The target is the Toprim domain of RecR from Coxiella burnetii, a protein involved in recombinational DNA repair.

Target sequence: TLLCVVESPADVVAIEQTQIYSGRYFVLHGHLSPLDGIGPQEIGIPALLDRLRNETIKELIIATNATMEGKATAHYVANHIDHTKIKCSRIAHGVP

The starting design is an 84-residue minibinder: MSLEEKLRRLYGRVKRERTVEGRVYLIYLEDADGEPLVLQATADEAAAKRIAAQFAEWTKSDIRVYSLDENGEDPEEIEFDRPQ

A model of the two together, with the target as the first chain:
């Protein structure tokens, strides 16, 4: 019932190493980058939203990187979910 | 906190992420908690306007564009075509 959104598989490894999180992951294919022509479709946000609609996810943790692009991605995702049904929280992990 | 102080803080964050030379345009908003965010930064005014319009469409949020000089000072708001 917990889902953690990250930008890449390496982020999963980093979070697993903390040994604090025991939920599932959704791995995007990077982050939003309008300058590079990378939008929500390119990084798999429609699939994420579809999963949230089709499964009983009660809490979404947005753990994209602490960069401008990671924050923009987190803002986009948070702005497209139904906050009456899903508790959304943001954590950021360090810039590589 | 004043707008100038918010922008100066955000400019500092942008400088840590990338090389900043000359005038920079920040795509700015305040989140639901009132916390200032920069969604993107660019030296290209036309790109800044396009990116701001895209984020305004995507998020339906009050997106602003601010221009800062090479020292992160003298903020000027830049108008752009907002989606309805």
């Amino acid at each position: 019932t917990l889902l953690c959104v990250v930008e890449s598989p390496a982020d999963v490894v980093a979070i697993e190493q903390t040994q604090i999180y025991s939920g599932r992951y959704f791995v995007l294919h990077g982050h939003l980058s309008p300058l590079d022509g990378i939008g929500p479709q390119e990084i798999g946000i429609p699939a994420l939203l579809d999963r949230l609609r089709n499964e009983t996810i009660k809490e979404l943790i947005i753990a994209t990187n602490a960069t401008m692009e990671g924050k923009a991605t987190a803002h986009y995702v948070a702005n497209h979910i139904d906050h009456t049904k899903i508790k959304c929280s943001r954590i950021a992990h360090g810039v590589p | 906190m004043s707008l100038e102080e918010k922008l100066r803080r955000l400019y500092g964050r942008v400088k840590r992420e990338r090389t900043v030379e000359g005038r920079v345009y920040l795509i700015y908003l305040e989140d639901a908690d009132g916390e200032p965010l920069v969604l993107q930064a660019t030296a290209d005014e036309a790109a800044a306007k396009r990116i701001a319009a895209q984020f305004a469409e995507w998020t339906k949020s009050d997106i602003r564009v601010y221009s800062l000089d090479e020292n992160g000072e003298d903020p000027e708001e830049i108008e752009f075509d907002r989606p309805q």

The site has two parts: a target helix presenting Met68, Glu69, Lys71, Ala72, His75, Tyr76 and Asn79, and a mostly nonpolar stretch from Leu32 to Pro40. The binder meets them with its first two helices and first two strands. All structures and binding effects here are computed, with nothing measured.

The first design puts glutamate in place of the binder's Arg18, alanine in place of Leu29 and isoleucine in place of Gln40, leaving the predicted hold far looser than at the start. Arg18, in a loop, and Gln40, on strand 2, normally make polar bonds to target Glu69, while Leu29 on strand 1 rests against target His75. The variant cannot be placed reliably. An acid facing Glu69 is a plausible liability, but the three effects are inseparable.

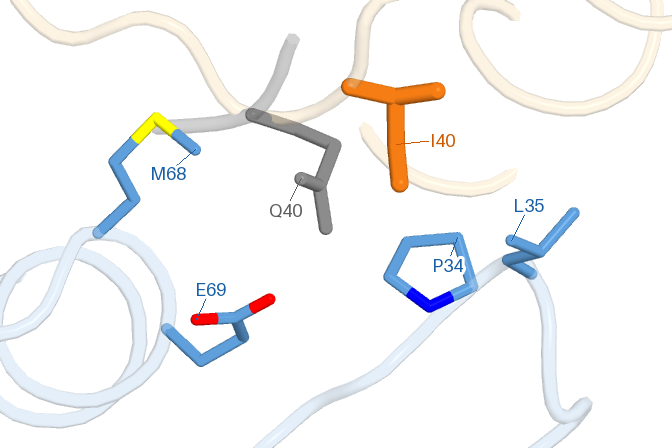
Isoleucine in place of Gln40 near target Pro34, Leu35, Met68 and Glu69, with the old side chain gray, the new one orange and target residues blue. The close-ups each come from a single predicted structure, whose polar contacts are dashed; the text goes by what most predictions agree on, which may be fewer bonds.

With lysine in place of Arg13, arginine in place of Ala41 and leucine in place of Ile51, the result is a large predicted loss against the start. No dependable complex emerges. Ala41 on strand 2 lies against target Met68, where a long, charged side chain may not fit, though the other substitutions could also contribute.

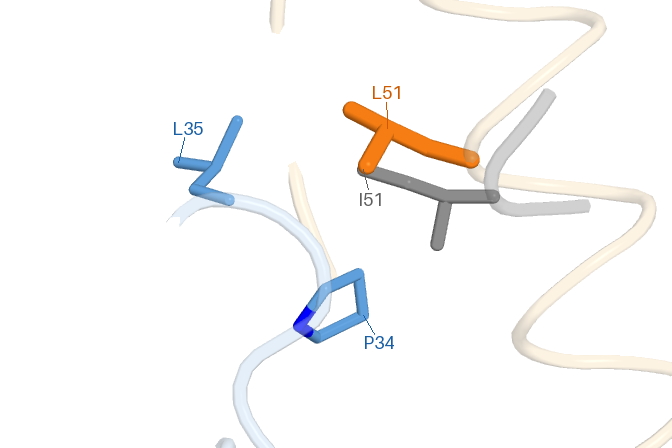
Leucine in place of Ile51, beside target Pro34 and Leu35.

Where leucine replaces Phe55, phenylalanine replaces Trp58 and alanine replaces Lys60, predicted affinity falls steeply. In the starting design, Phe55 on helix 2 covers target Pro34 and Ala72, and Trp58 spans target Leu32, Pro34, Gly39, Pro40 and Tyr76. Lys60 only grazes target Asn79. Shrinking both aromatics probably leaves this surface underfilled, but the modelled complex is too uncertain to show it.

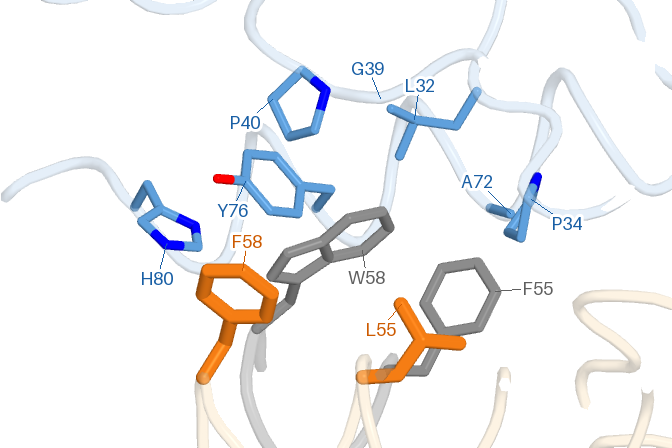
Phenylalanine in place of Trp58 and leucine in place of Phe55, overlaid on the earlier pose near target Pro34, Pro40, Ala72 and Tyr76.

The outcome of alanine in place of Ile51 is a predicted gain in binding. This helix 2 position still touches target Pro34 and Leu35, and the binder's Gln40 adds hydrogen bonds to target Ser33 and the Leu35 backbone, along with packing against Glu69. Removing the branched side chain may let that part of the target settle closer. This becomes the best design so far.

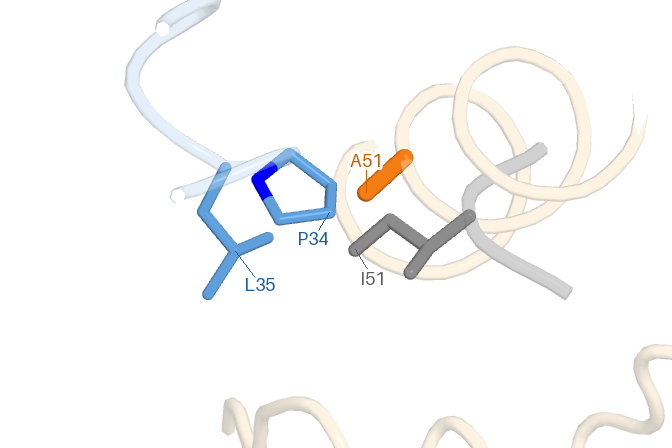
Alanine in place of Ile51, beside target Pro34 and Leu35.

Serine in place of Trp58 leaves the modelled hold far looser than in the best design so far. The indole lies against target Pro34, Gly39, Pro40 and Tyr76, and without it the binder finds no convincing position. Proline and tyrosine rings suit a broad aromatic face, which a small hydroxyl side chain presumably cannot replace. Trp58 stays.

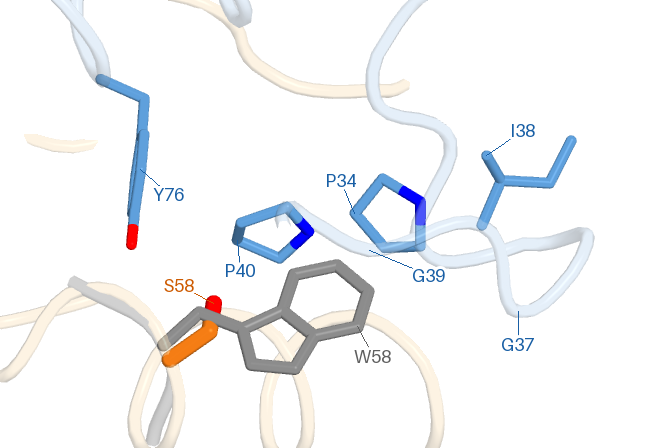
Serine in place of Trp58, overlaid on the earlier pose near target Pro34, Gly39, Pro40 and Tyr76.

For glutamate in place of Ser61, computed binding shows a gain. Serine, in the loop after helix 2, only brushes target His75 and Asn79 in the Ala51 design. Glutamate is longer and a good hydrogen-bond acceptor, and it bonds to both while lying against the histidine. Glu61 is carried forward with Ala51.

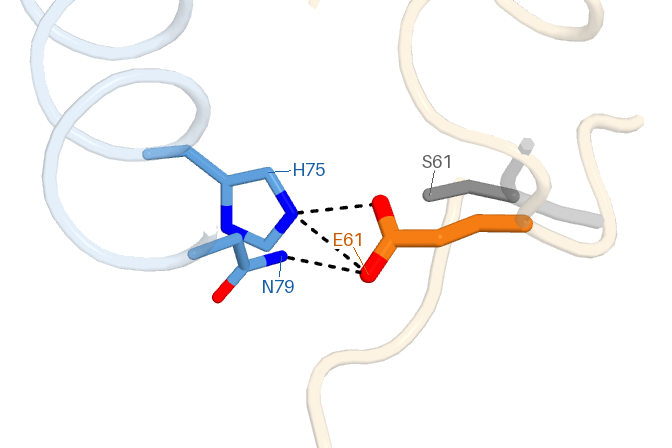
Glutamate in place of Ser61, with target His75 and Asn79.

Where tyrosine replaces Arg13, asparagine replaces Gln40 and leucine replaces Glu61, expected affinity drops sharply. The shorter Asn40 keeps the bond to the target's Leu35 backbone but loses Ser33 and Glu69. Leu61 trades its hydrogen bonds for packing against target His75 and Tyr76. On helix 1, Tyr13 reaches target Met68, while the binder's Glu17 loses its contacts with Thr67 and Met68. The added packing apparently fails to repay these losses, and nothing is kept.

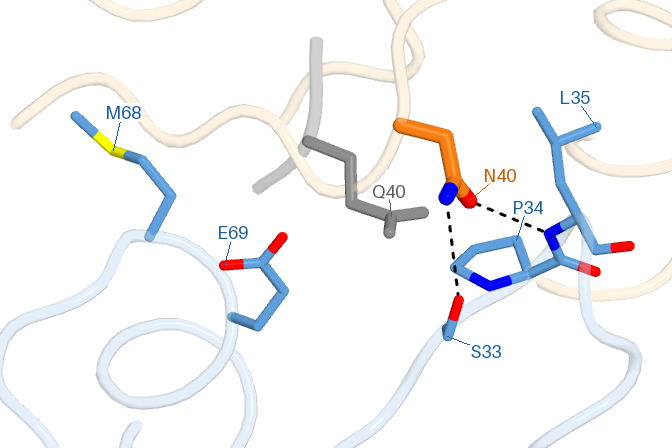
Asparagine in place of Gln40, with target Ser33, Leu35 and Glu69.

The outcome of glutamate in place of Arg13, methionine in place of Leu37 and leucine in place of Thr59 is a large predicted gain. Glu13 hardly touches target Lys71, but the substitution removes a positive charge from beside it. Met37 on strand 2 keeps leucine's contacts with target Lys71 and His75. Leu59 on helix 2 nestles against target His75, Tyr76 and Asn79, where threonine merely skimmed Tyr76. Charge relief and fuller packing are both plausible causes, and all three substitutions enter the best design so far.

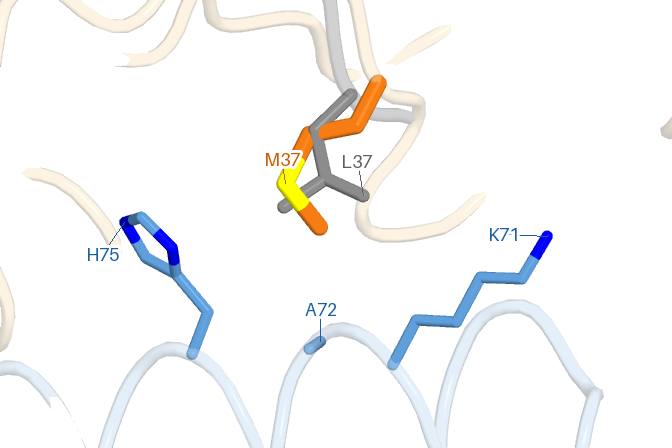
Methionine in place of Leu37, with target Lys71, Ala72 and His75.

Histidine in place of Leu29, methionine in place of Val38 and arginine in place of Gln40 leave the predicted hold much looser. The original residues supply packing against target His75, packing against Met68 and hydrogen bonds around Ser33 and Glu69, respectively. Longer side chains on strand 2 may crowd the interface, though there is no trustworthy structure to check this against.

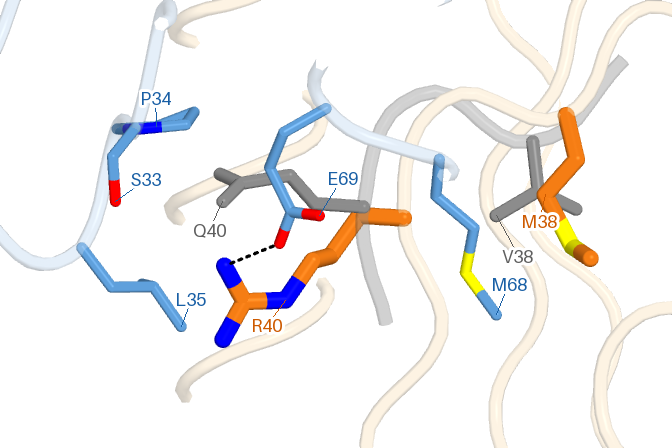
Arginine in place of Gln40 and methionine in place of Val38, near target Ser33, Leu35, Met68 and Glu69.

For threonine in place of Glu61, predicted binding is about level with the best design so far. Threonine gives up the bonds to target His75 and Asn79 and makes no lasting contact, so the contacts do not explain the tie. Perhaps those bonds matter less now that Leu59 covers the same residues. Glu61 is retained.

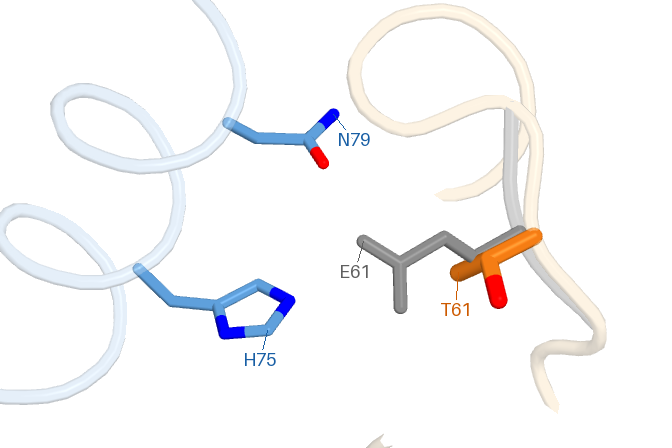
Threonine in place of Glu61, with target His75 and Asn79.

Where methionine stands in place of Ala51, computed affinity is essentially preserved. Methionine still touches target Pro34 and Leu35. The binder's Gln40 loses its bonds to target Ser33 and the Leu35 backbone, but Ala47 gains contact with target Leu35, and Trp58 with target Ile38. These changes may roughly cancel, and Ala51 stays.

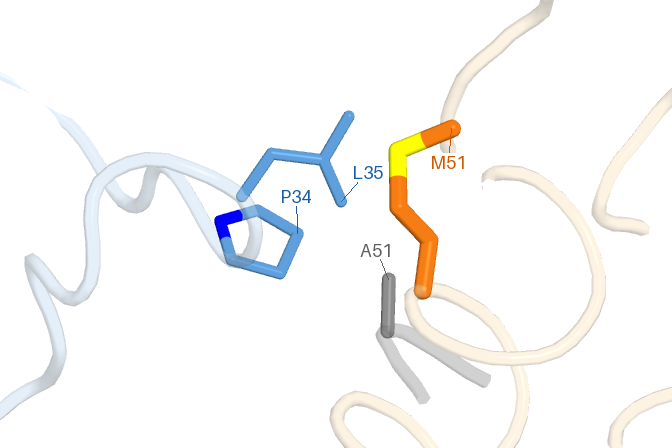
Methionine in place of Ala51, beside target Pro34 and Leu35.

The outcome of leucine in place of Ala51 is a large loss of predicted binding. Leucine also touches target Pro34 and Leu35 and costs Gln40 the same bonds, without the extra packing seen with methionine. Size alone cannot be the reason. More likely, branched leucine and isoleucine fit poorly where a flexible chain can adapt.

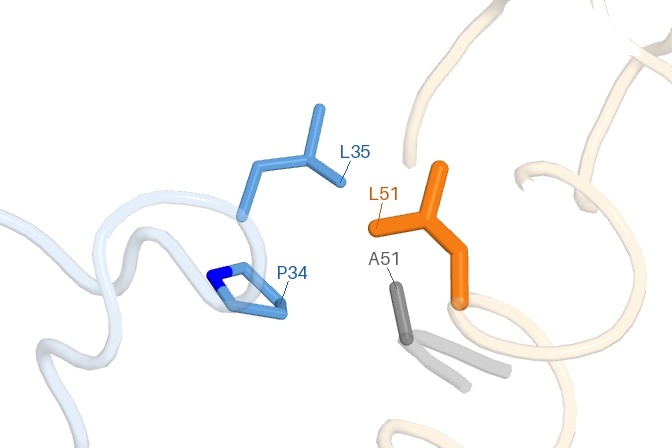
Leucine in place of Ala51, beside target Pro34 and Leu35.

Tyrosine in place of Leu29 leaves the expected hold far looser. The ring still meets target His75, but the binder's Met37 loses that histidine, and Arg18 and Ala41 both come away from target Met68. This suggests that the larger, rigid side chain on strand 1 disturbs how the binder sits along the target helix.

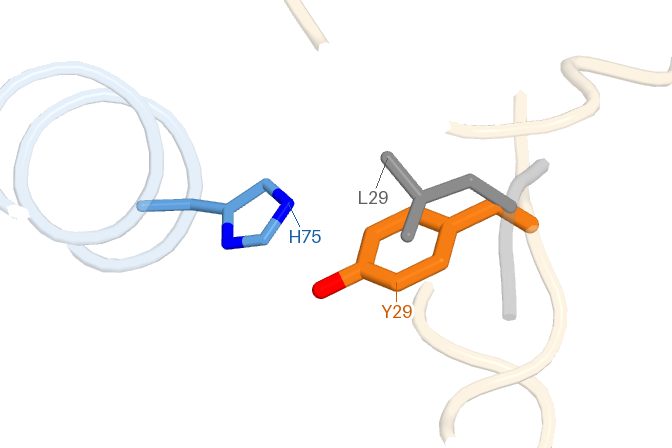
Tyrosine in place of Leu29, beside target His75.

For aspartate in place of Met37, the result is a heavy loss in modelled binding. Aspartate forms a salt bridge with target Lys71 and a hydrogen bond to His75, but no longer packs against that histidine, and the binder's Glu61 loses its bonds to His75 and Asn79. Since Thr61 manages without those bonds, the likelier costs are the lost nonpolar packing and the stripping of water from a carboxylate.

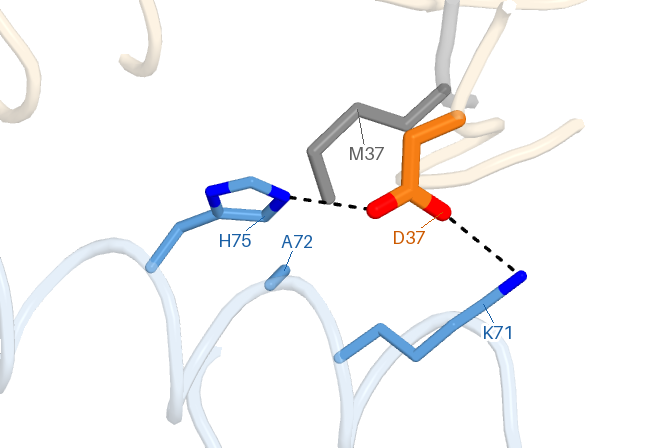
Aspartate in place of Met37, with target Lys71, Ala72 and His75.

Where lysine replaces Ala41, tyrosine replaces Ala51 and proline replaces Leu59, predicted affinity plunges. The binder cannot be positioned with confidence, and each substitution is suspect. Lysine brings charge toward target Met68, tyrosine brings bulk toward target Pro34 and Leu35, and proline may distort helix 2 while removing leucine's packing.

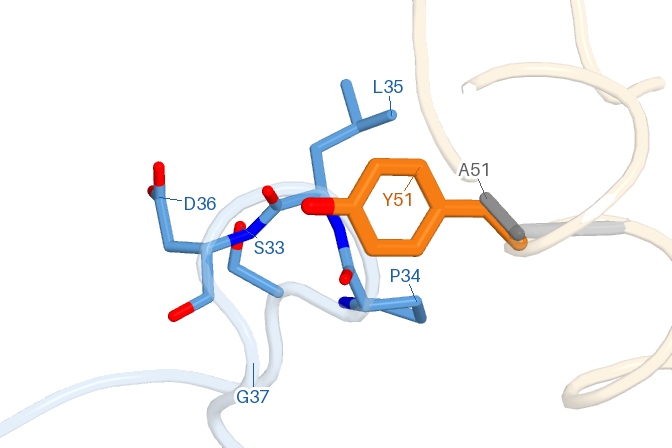
Tyrosine in place of Ala51, overlaid on the earlier pose near target Ser33, Pro34 and Leu35.

The outcome of histidine in place of Met37, alanine in place of Gln40 and lysine in place of Arg82 is a large predicted loss. His37 fails to keep the contacts with target Lys71 and His75, Ala40 cannot make glutamine's hydrogen bonds, and Glu61 no longer lies against His75. Loop position 82 has no stable target contact either way, so the strand 2 substitutions are the probable cause.

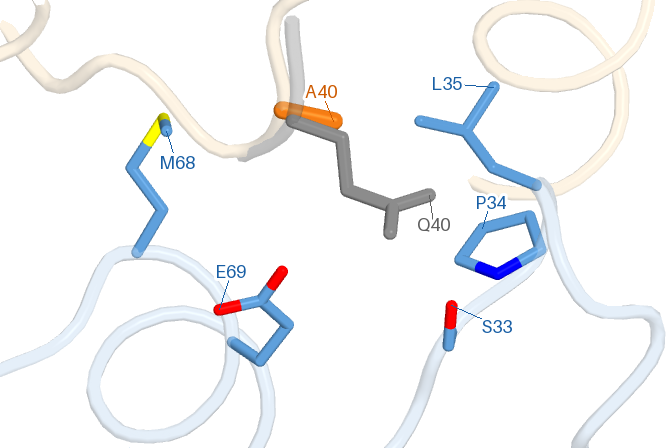
Alanine in place of Gln40, with target Ser33, Leu35, Met68 and Glu69.

The best design overall carries Glu13, Met37, Ala51, Leu59 and Glu61. Its interface is modelled with confidence, and it is predicted to bind far better than the start.

Final sequence: MSLEEKLRRLYGEVKRERTVEGRVYLIYLEDADGEPMVLQATADEAAAKRAAAQFAEWLKEDIRVYSLDENGEDPEEIEFDRPQ

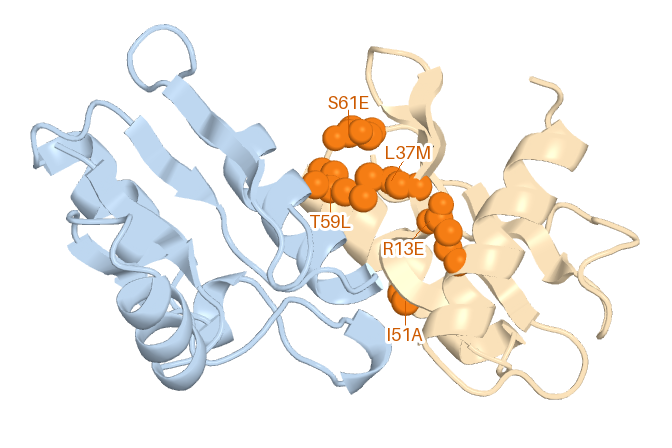
The whole final complex, with the target pale blue, the binder pale orange and side chains that differ from the start as orange spheres.

The predictions favor a binder that covers the target's Pro34, Pro40 and Tyr76 with a broad aromatic, Trp58, supported by Phe55. Around target His75 they favor aliphatic side chains at binder positions 29, 37 and 59, although Met37 and Leu59 are only introduced as part of a group. Val38 and Ala41 provide compact contacts with target Met68, and Gln40 has the reach to link target Ser33, Leu35 and Glu69. Every design replacing Gln40 fares badly, though each also changes other residues. Position 51 does best with alanine or methionine, and position 61 accepts glutamate or threonine in the final setting.

The clearest things to avoid are a small polar residue at binder position 58, leucine or isoleucine at 51, tyrosine at 29 and aspartate at 37, even with its salt bridge. More tentatively, the predictions favor keeping positive charge away from target Lys71, and negative charge at binder position 18 away from target Glu69.